Researcher: The target is an acyl carrier protein from *Cohnella cholangitidis*, a helical carrier of growing fatty acid chains, and the binder is a nanobody. Residue numbers simply run along each chain as shown.
Target sequence: MQMDSIELKISEIVREMLKVHGNVNLTADQNLFDIGLDSLNAIQLIVRLEEEFDIIIDDDELIFDNFDSIEKIMEIMKNKQAV
Starting binder sequence: EVQLQASGGGLVQAGGSLRLSCAASGRTDSIAVMAWFRQAPGKEREFVTAIEWSSGSTSYTDSVKGRFTISRDNAKNTVYLEMNSLKPEDTAVYYCATLSWSPSPDGYQLVGKRYWGQGTQVTVSS

Predicted structure:
Amino acid sequence: MQMDSIELKISEIVREMLKVHGNVNLTADQNLFDIGLDSLNAIQLIVRLEEEFDIIIDDDELIFDNFDSIEKIMEIMKNKQAV
Amino acid sequence: EVQLQASGGGLVQAGGSLRLSCAASGRTDSIAVMAWFRQAPGKEREFVTAIEWSSGSTSYTDSVKGRFTISRDNAKNTVYLEMNSLKPEDTAVYYCATLSWSPSPDGYQLVGKRYWGQGTQVTVSS
Repeated sequence: MQMDSIELKISEIVREMLKVHGNVNLTADQNLFDIGLDSLNAIQLIVRLEEEFDIIIDDDELIFDNFDSIEKIMEIMKNKQAV
Repeated sequence: EVQLQASGGGLVQAGGSLRLSCAASGRTDSIAVMAWFRQAPGKEREFVTAIEWSSGSTSYTDSVKGRFTISRDNAKNTVYLEMNSLKPEDTAVYYCATLSWSPSPDGYQLVGKRYWGQGTQVTVSS
């Protein structure tokens, strides 16, 4: 349940921000840059994640490739929420 | 390493206009994006607009499209937010933020850094 909840939150943020609507199935390994993530909305994504999960993403965790899929974002969030 | 100074907030009647400024200083050569966020009392901070530094490409949240314009002055390392046709729901503390990307020490990754300015209060009365 905890894994599903974190993934669902991230998926909702991604769908809203990238305007992925309807019954499109957004898999955890989908490359987000292929469906609209870019430099302009990356700062929005980072800030939304920090607000939603009440965390601070540290400089050494802000690695460009860590945000290219939901599953990679989940790994960051799980590590931060364990605190 | 980057300091951001936001200014230009104030009290204005509905339908009015304001211009916000965000000046960057320090290590500004790696800035990729400058953005405005806002936060009303008791609400989450929300994205307003951003500009990509090198290209000048912009993005706006839907509620401000056509009313707000972001622009930049590269010589002054400053972005501006022109806010027109202001509504009471635009009332918030407005924050500017940056995102920079730099090569990691080993050279194989891009590492981000994000900086926030202090907020500037915008109040729109009906």
How does the starting design sit?

Modeller: It lies across a greasy strip edged with acids. CDR1 residues V33 and A35 meet target S39 and I43, while framework residues F37, F47 and W116 cover target Q44 and V47. In CDR3, L99 reaches target A42, I43 and I46, W101 and L110 lie on target F64, and R114 forms a salt bridge with target E50. L110 and G112 also pair through their backbones with target F64 and L62. None of this is measured: the poses are modelled, and every effect I report rests on how a structure prediction model scores the interface.

Researcher: The first variant combines I31L and A32D in CDR1 with A97L in CDR3. What happens?

Modeller: I31 and A32 have no steady target contact, and A97 only grazes target I43. Predicted affinity increases, so all three mutations enter the working design. L97 now rests firmly on target I43, and V33 reaches target L40 and I43. The larger greasy side chain at 97 probably helps, though the three mutations aren't separated.

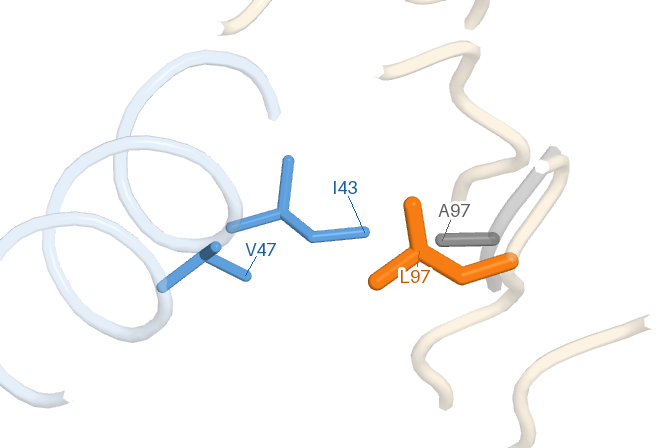
A97L in close-up, with the old side chain gray, the new one orange and target residues I43 and V47 blue. Only one of the repeated predictions is pictured each time, with dashes for its possible hydrogen bonds; the text follows the consensus of the predictions, so the two can differ.

Researcher: Next, E52M in CDR2 with L99V in CDR3?

Modeller: E52 hydrogen-bonds to target S39, and L99 sits on target I43. This variant is expected to reduce affinity, and the working design stays put. M52 lies against target L40 instead, while V99 still touches I43. Methionine can't replace the hydrogen bond to the serine, which may be part of the cost.

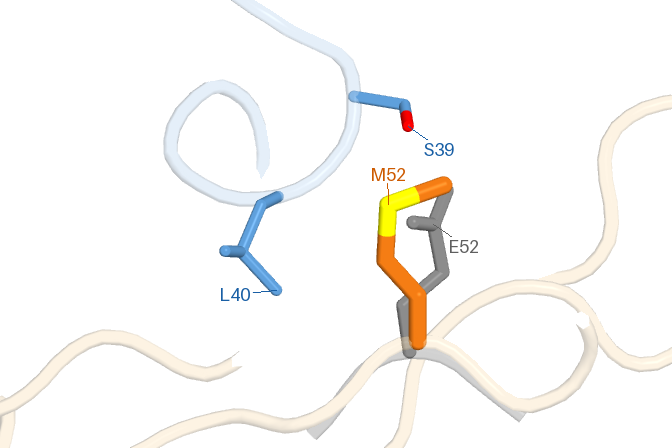
E52M beside target residues S39 and L40.

Researcher: What about I51T and S59G in CDR2, together with R114E at the end of CDR3?

Modeller: I51 and S59 only brush target L40. R114 does more: a salt bridge with target E50 and a side-chain hydrogen bond to the backbone of target I57. Predicted binding is weaker, so nothing is kept. E114 has no steady contact, and L110 shifts from target F64 to L62. A negative side chain near E50 likely swaps attraction for repulsion.

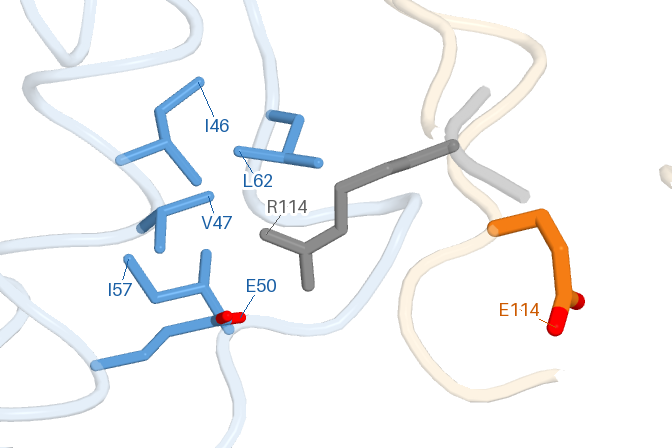
R114E, with target residues I46, V47, E50, I57 and L62.

Researcher: And A50D in CDR2 with L97M in CDR3?

Modeller: A50 lightly touches target L40, and L97 rests on target I43. Predicted affinity is about level, and the mutations are not carried forward. The pose shifts: D50 now lies against target V47, which M97 barely reaches. F37 and R45 gain target I56, while V33 loses L40 and F47 loses Q44. Those gains and losses may roughly cancel.

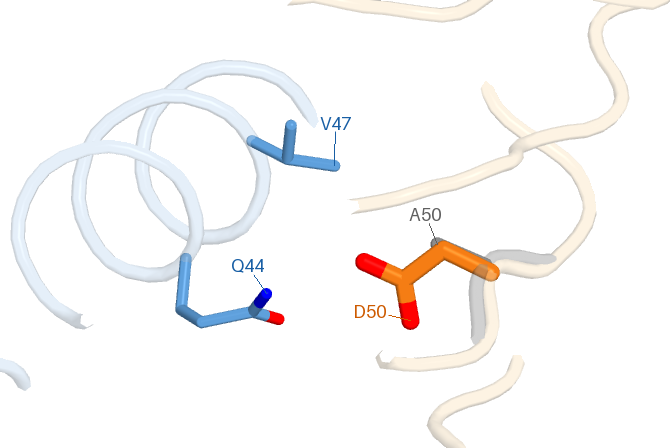
A50D near target residues Q44 and V47, with the old binder laid onto the new pose.

Researcher: Now two CDR3 mutations, V111R and R114K?

Modeller: V111 skims target D59 and L62, while R114 holds its salt bridge with target E50 and its hydrogen bond to the backbone of I57. There is a predicted gain, and both mutations join the working design. K114 keeps both polar contacts and adds packing against target I46 and L62; R111 makes only light contacts. Lysine's greasy stem beneath its charge plausibly suits this mixed spot.

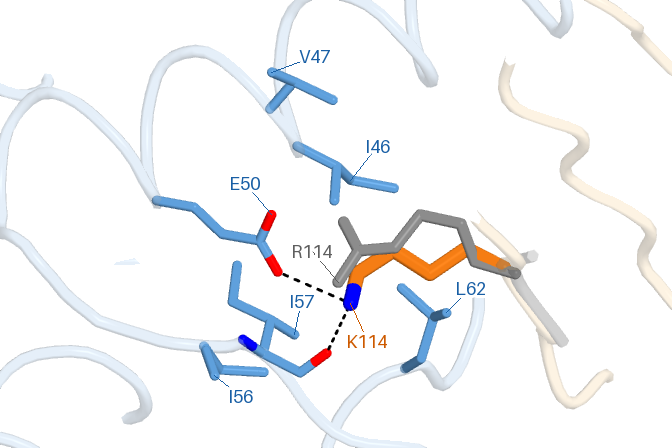
R114K among target residues I46, V47, E50, I56, I57 and L62.

Researcher: How does E52S in CDR2 fare alongside L97D and L110D in CDR3?

Modeller: E52 bonds to target S39, L97 covers target I43, and L110 both packs against target F64 and pairs with its backbone. The variant brings a large predicted loss, and the working design is unchanged. The model no longer settles on a trustworthy arrangement, so new contacts can't be read. Two acids replacing greasy side chains on a greasy surface are the likeliest problem, but the mutations aren't isolated.

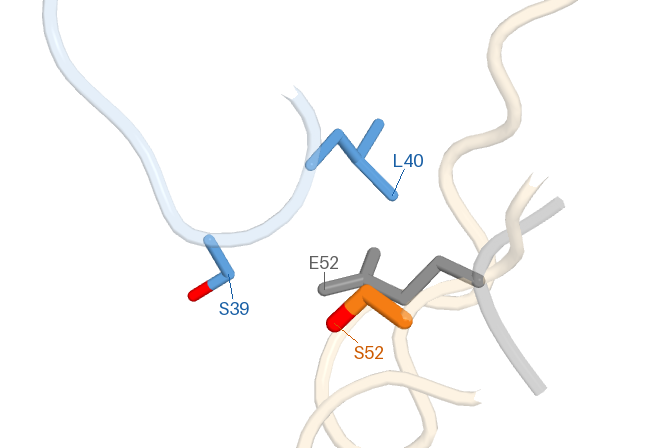
E52S and target residues S39 and L40.

Researcher: W101L and K114Y, both in CDR3?

Modeller: W101 spreads over target I46, L62, I63 and F64. K114 bridges to E50, bonds to the backbone of I57 and lies on I46 and L62. Predicted affinity decreases sharply; neither mutation is kept. L101 touches only target S39 and F64, while Y114 keeps the packing and a hydrogen bond to E50. Tyrosine lacks the positive charge for a salt bridge, a plausible factor, though W101L could also contribute.

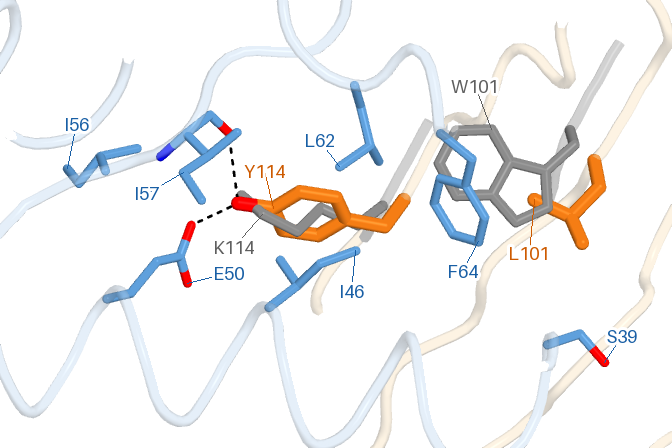
K114Y and W101L against target residues S39, I46, E50, I56, I57, L62 and F64.

Researcher: Then A50Y in CDR2 with L99V in CDR3?

Modeller: A50 grazes target L40, and L99 sits on target I43. Predicted binding is weaker, so the working design stands. Y50 does pack against L40, and V99 keeps I43. Elsewhere, A35 loses I43, E52 loses its bond to S39, and W101 loses I63. The bulky tyrosine may disturb its neighbours, though L99V is a second suspect.

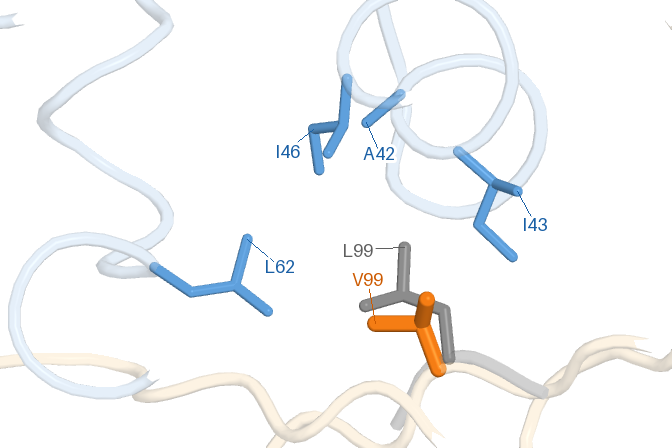
L99V near target residues A42, I43, I46 and L62.

Researcher: S57T in CDR2, paired with K114R in CDR3?

Modeller: S57 barely meets target L40; K114 has its salt bridge, backbone bond and greasy packing. The pair is expected to reduce affinity and is dropped. T57 gains contact with L40, and R114 retains both polar contacts but loses the packing on target I46 and L62. That missing greasy contact is a reasonable explanation.

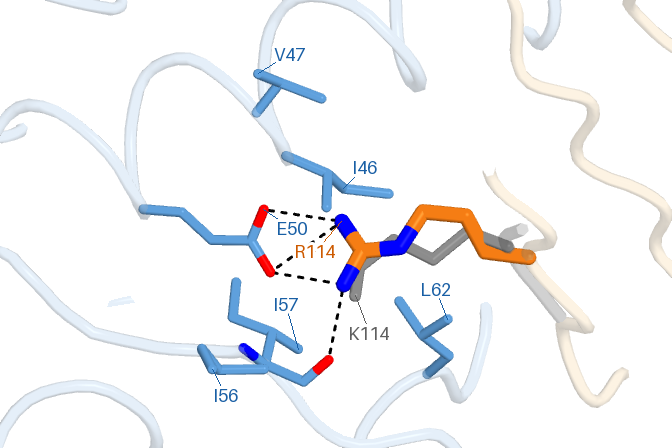
K114R, from the variant with S57T, and target residues I46, V47, E50, I56, I57 and L62.

Researcher: What if L97R and L110Y go into CDR3?

Modeller: L97 covers target I43, and L110 packs against and pairs with target F64. The result is a predicted loss, leaving the working design as it was. R97 touches I43 and V47 and even forms a salt bridge with target E50, but Y110 only skims D59 and L62. The pose shifts, and G112 loses its backbone bond to L62. The new salt bridge apparently doesn't repay those losses.

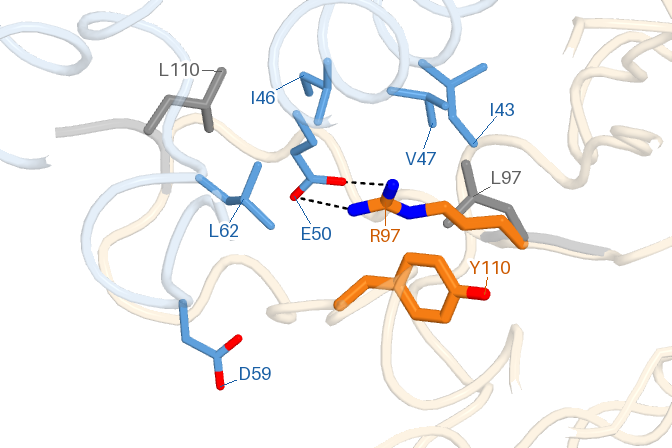
L110Y and L97R with target residues I43, I46, V47, E50, D59 and L62, the old binder laid onto the new pose.

Researcher: L110I with G112E, again in CDR3?

Modeller: L110 makes its packing and backbone contacts with target F64, while G112 pairs with the backbone of target L62. Predicted affinity drops heavily, and neither mutation is kept. Both new residues lack steady contacts, the pose shifts, and W101 loses target I46 and I63. Glutamate brings bulk and negative charge close to target D59, which probably hurts, but L110I can't be cleared.

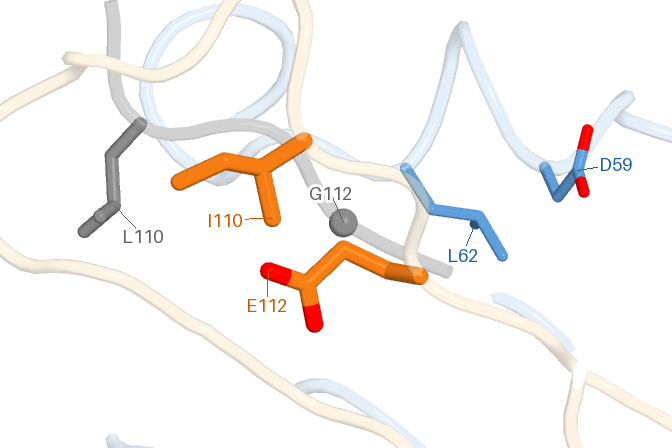
L110I and G112E by target residues D59 and L62, with the old binder laid onto the new pose.

Researcher: And S57Y in CDR2 with K114A in CDR3?

Modeller: S57 brushes target L40, whereas K114 combines its charge pairing with E50, its bond to I57 and its greasy packing. Predicted binding is far weaker, and the working design remains. No reliable pose emerges, so the new contacts are unknown. Alanine cannot supply the positive charge facing E50, a likely contributor.

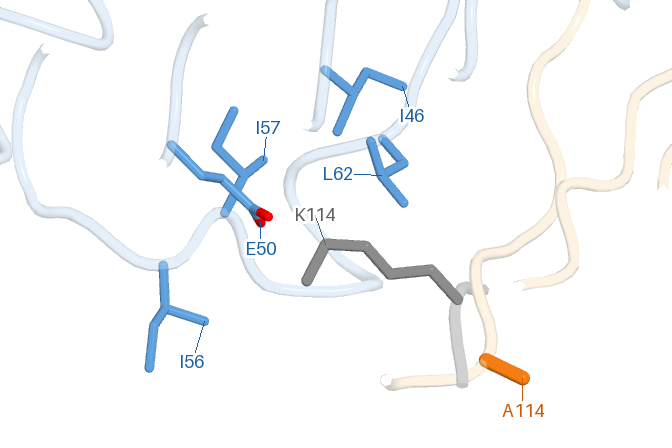
K114A and target residues I46, E50, I56, I57 and L62.

Researcher: Consider E52D in CDR2 with D106S and K114R in CDR3.

Modeller: E52 bonds to target S39, D106 has no steady contact, and K114 has its usual mix around E50. Predicted affinity decreases, so none of the three is adopted. D52 keeps the S39 bond and adds L40, S106 still touches nothing steadily, and R114 again lacks the packing on target I46 and L62. That repeated gap may explain the loss.

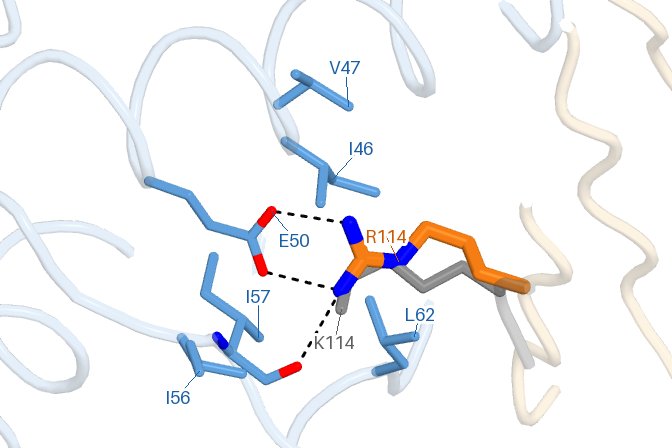
K114R, from the variant with E52D and D106S, with target residues I46, V47, E50, I56, I57 and L62.

Researcher: The same without D106S, so just E52D and K114R?

Modeller: The starting contacts are the same: E52 to target S39, and K114 to E50, I57, I46 and L62. Again there is a predicted loss, and the working design holds. D52 keeps its hydrogen bond, while R114 keeps the polar contacts without the packing. D106S is therefore not needed for the loss, and the missing greasy contact remains the simplest suspect.

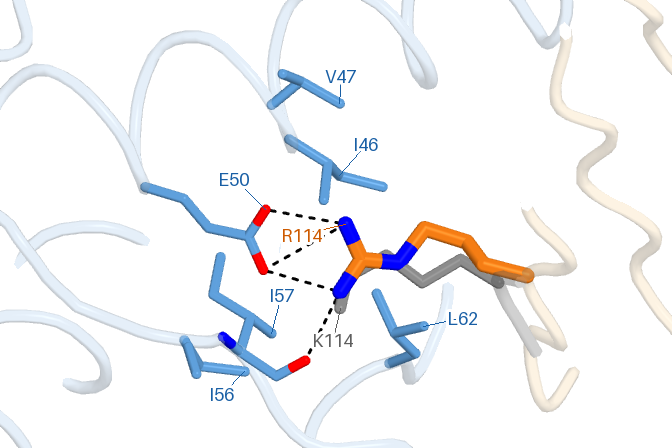
K114R, from the variant with E52D alone, among target residues I46, V47, E50, I56, I57 and L62.

Researcher: S59L in CDR2 and G112A in CDR3?

Modeller: S59 lightly touches target L40 and Q44, and G112 pairs with the backbone of target L62. The combination is expected to reduce affinity and goes no further. L59 gains L40 and N41, and A112 keeps the backbone bond, yet W101 loses target I46 and I63. The local contacts don't explain the result.

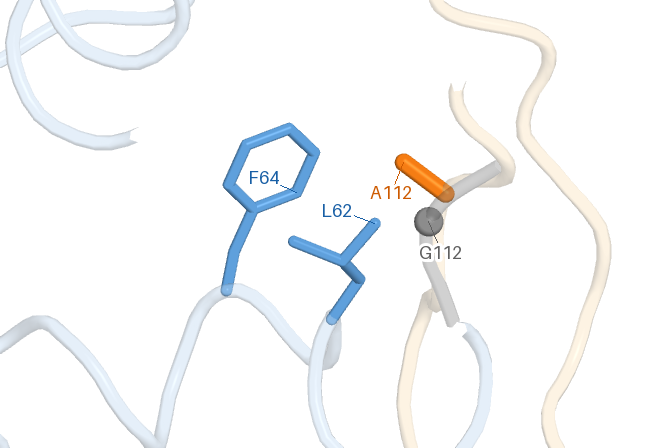
G112A near target residues L62 and F64.

Researcher: W101L once more, this time with S102A beside it in CDR3?

Modeller: W101 covers target I46, L62, I63 and F64; S102 has no steady contact. Predicted affinity increases, and both mutations enter the working design. L101 settles on L62, F64 and F67, while A102 pairs through its backbone with L62 and F64. L99 gains I46, though L110 loses F64. The smaller leucine may let the loop sit closer. W101L is thus not harmful in every setting.

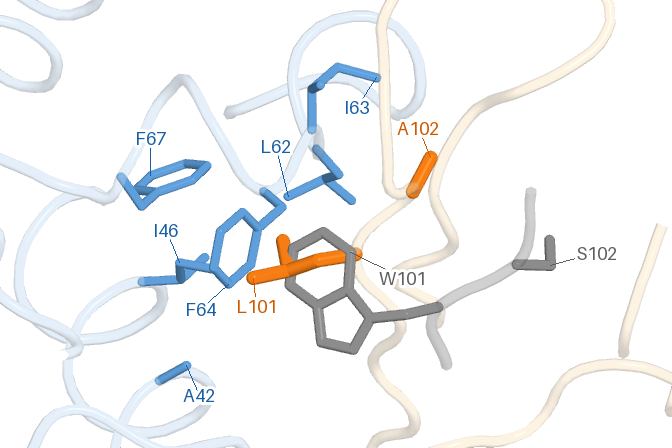
W101L and S102A, with target residues A42, I46, L62, I63, F64 and F67.

Researcher: What do P103A, S104P and P105I do in the same loop?

Modeller: P103 grazes target F64, S104 grazes I63, and P105 packs on I63. Predicted affinity is essentially unchanged, so the working design keeps its own residues. A103 contacts F64 more fully, P104 skims D65, and I105 loses its steady contact. One gain and one loss may offset each other.

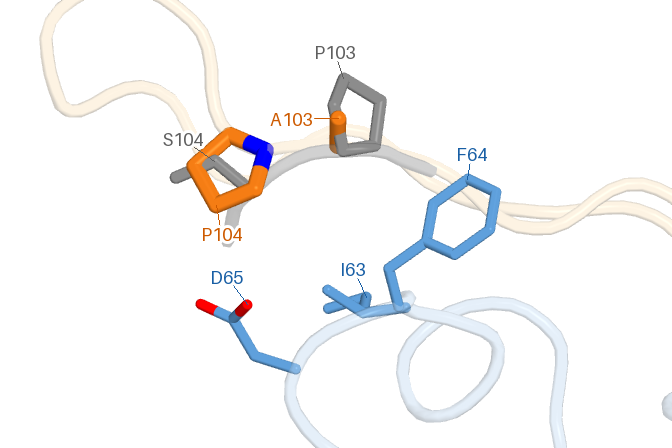
P103A and S104P beside target residues I63, F64 and D65.

Researcher: E52S in CDR2, with L99R and A102S in CDR3?

Modeller: E52 bonds to target S39, L99 fills the space over I43, I46 and L62, and A102 pairs with the backbones of L62 and F64. A severe predicted loss follows; all three are rejected. S52 only brushes L40, R99 keeps just I43, and S102 makes no steady contact. A charged side chain suits that greasy patch poorly, a likely but unisolated cause.

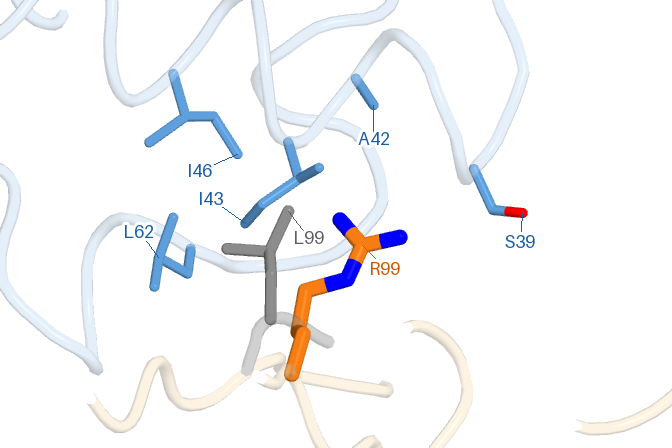
L99R against target residues S39, A42, I43, I46 and L62.

Researcher: Finally for CDR3, P103Y with R111D?

Modeller: P103 skims target F64, and R111 lies against target D59 and D60. Predicted affinity barely moves, and the mutations are left out. Y103 still only skims F64, D111 touches the same two acids, and K114 regains its bond to the backbone of I57. An acid beside acids ought to cost something, so the contacts don't explain this result.

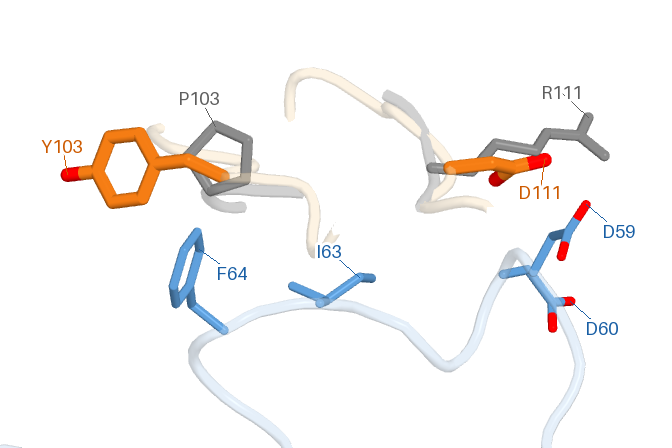
R111D and P103Y near target residues D59, D60, I63 and F64.

Researcher: Which design stands as the overall best?

Modeller: It is the working design carrying I31L, A32D, A97L, V111R, R114K, W101L and S102A. Its predicted affinity is far above the start's, with moderate confidence in the modelled interface.
Final binder sequence: EVQLQASGGGLVQAGGSLRLSCAASGRTDSLDVMAWFRQAPGKEREFVTAIEWSSGSTSYTDSVKGRFTISRDNAKNTVYLEMNSLKPEDTAVYYCLTLSLAPSPDGYQLRGKKYWGQGTQVTVSS

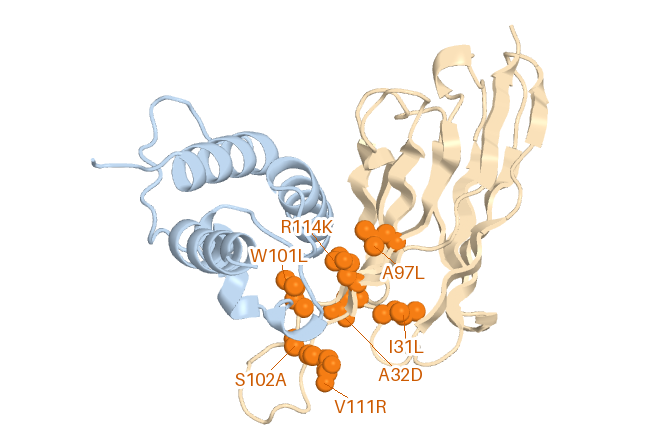
The whole final complex, target pale blue and binder pale orange, with side chains that differ from the start as orange spheres.

Researcher: So what does this target want from a binder?

Modeller: The predictions favor greasy side chains at 97 and 99, over target I43 and I46. Leucine serves at both; acid at 97 and arginine at either position appear only in losing variants, though always with other mutations. Position 114 wants lysine, which joins a positive charge for E50 to a greasy stem for I46 and L62. Arginine there falls short in three variants, and glutamate, tyrosine and alanine also accompany losses. At 52, glutamate's bond to S39 looks worth keeping, but no variant tests it alone. Leucine at 101 works with alanine at 102, whose backbone pairs with L62 and F64. Glycine at 112 is the safer choice, since alanine and glutamate both appear in losing variants. Position 111 is less clear: arginine arrives with a gain, yet aspartate holds level. Above all, avoid putting acids near E50 or charges into the greasy strip without testing each mutation alone.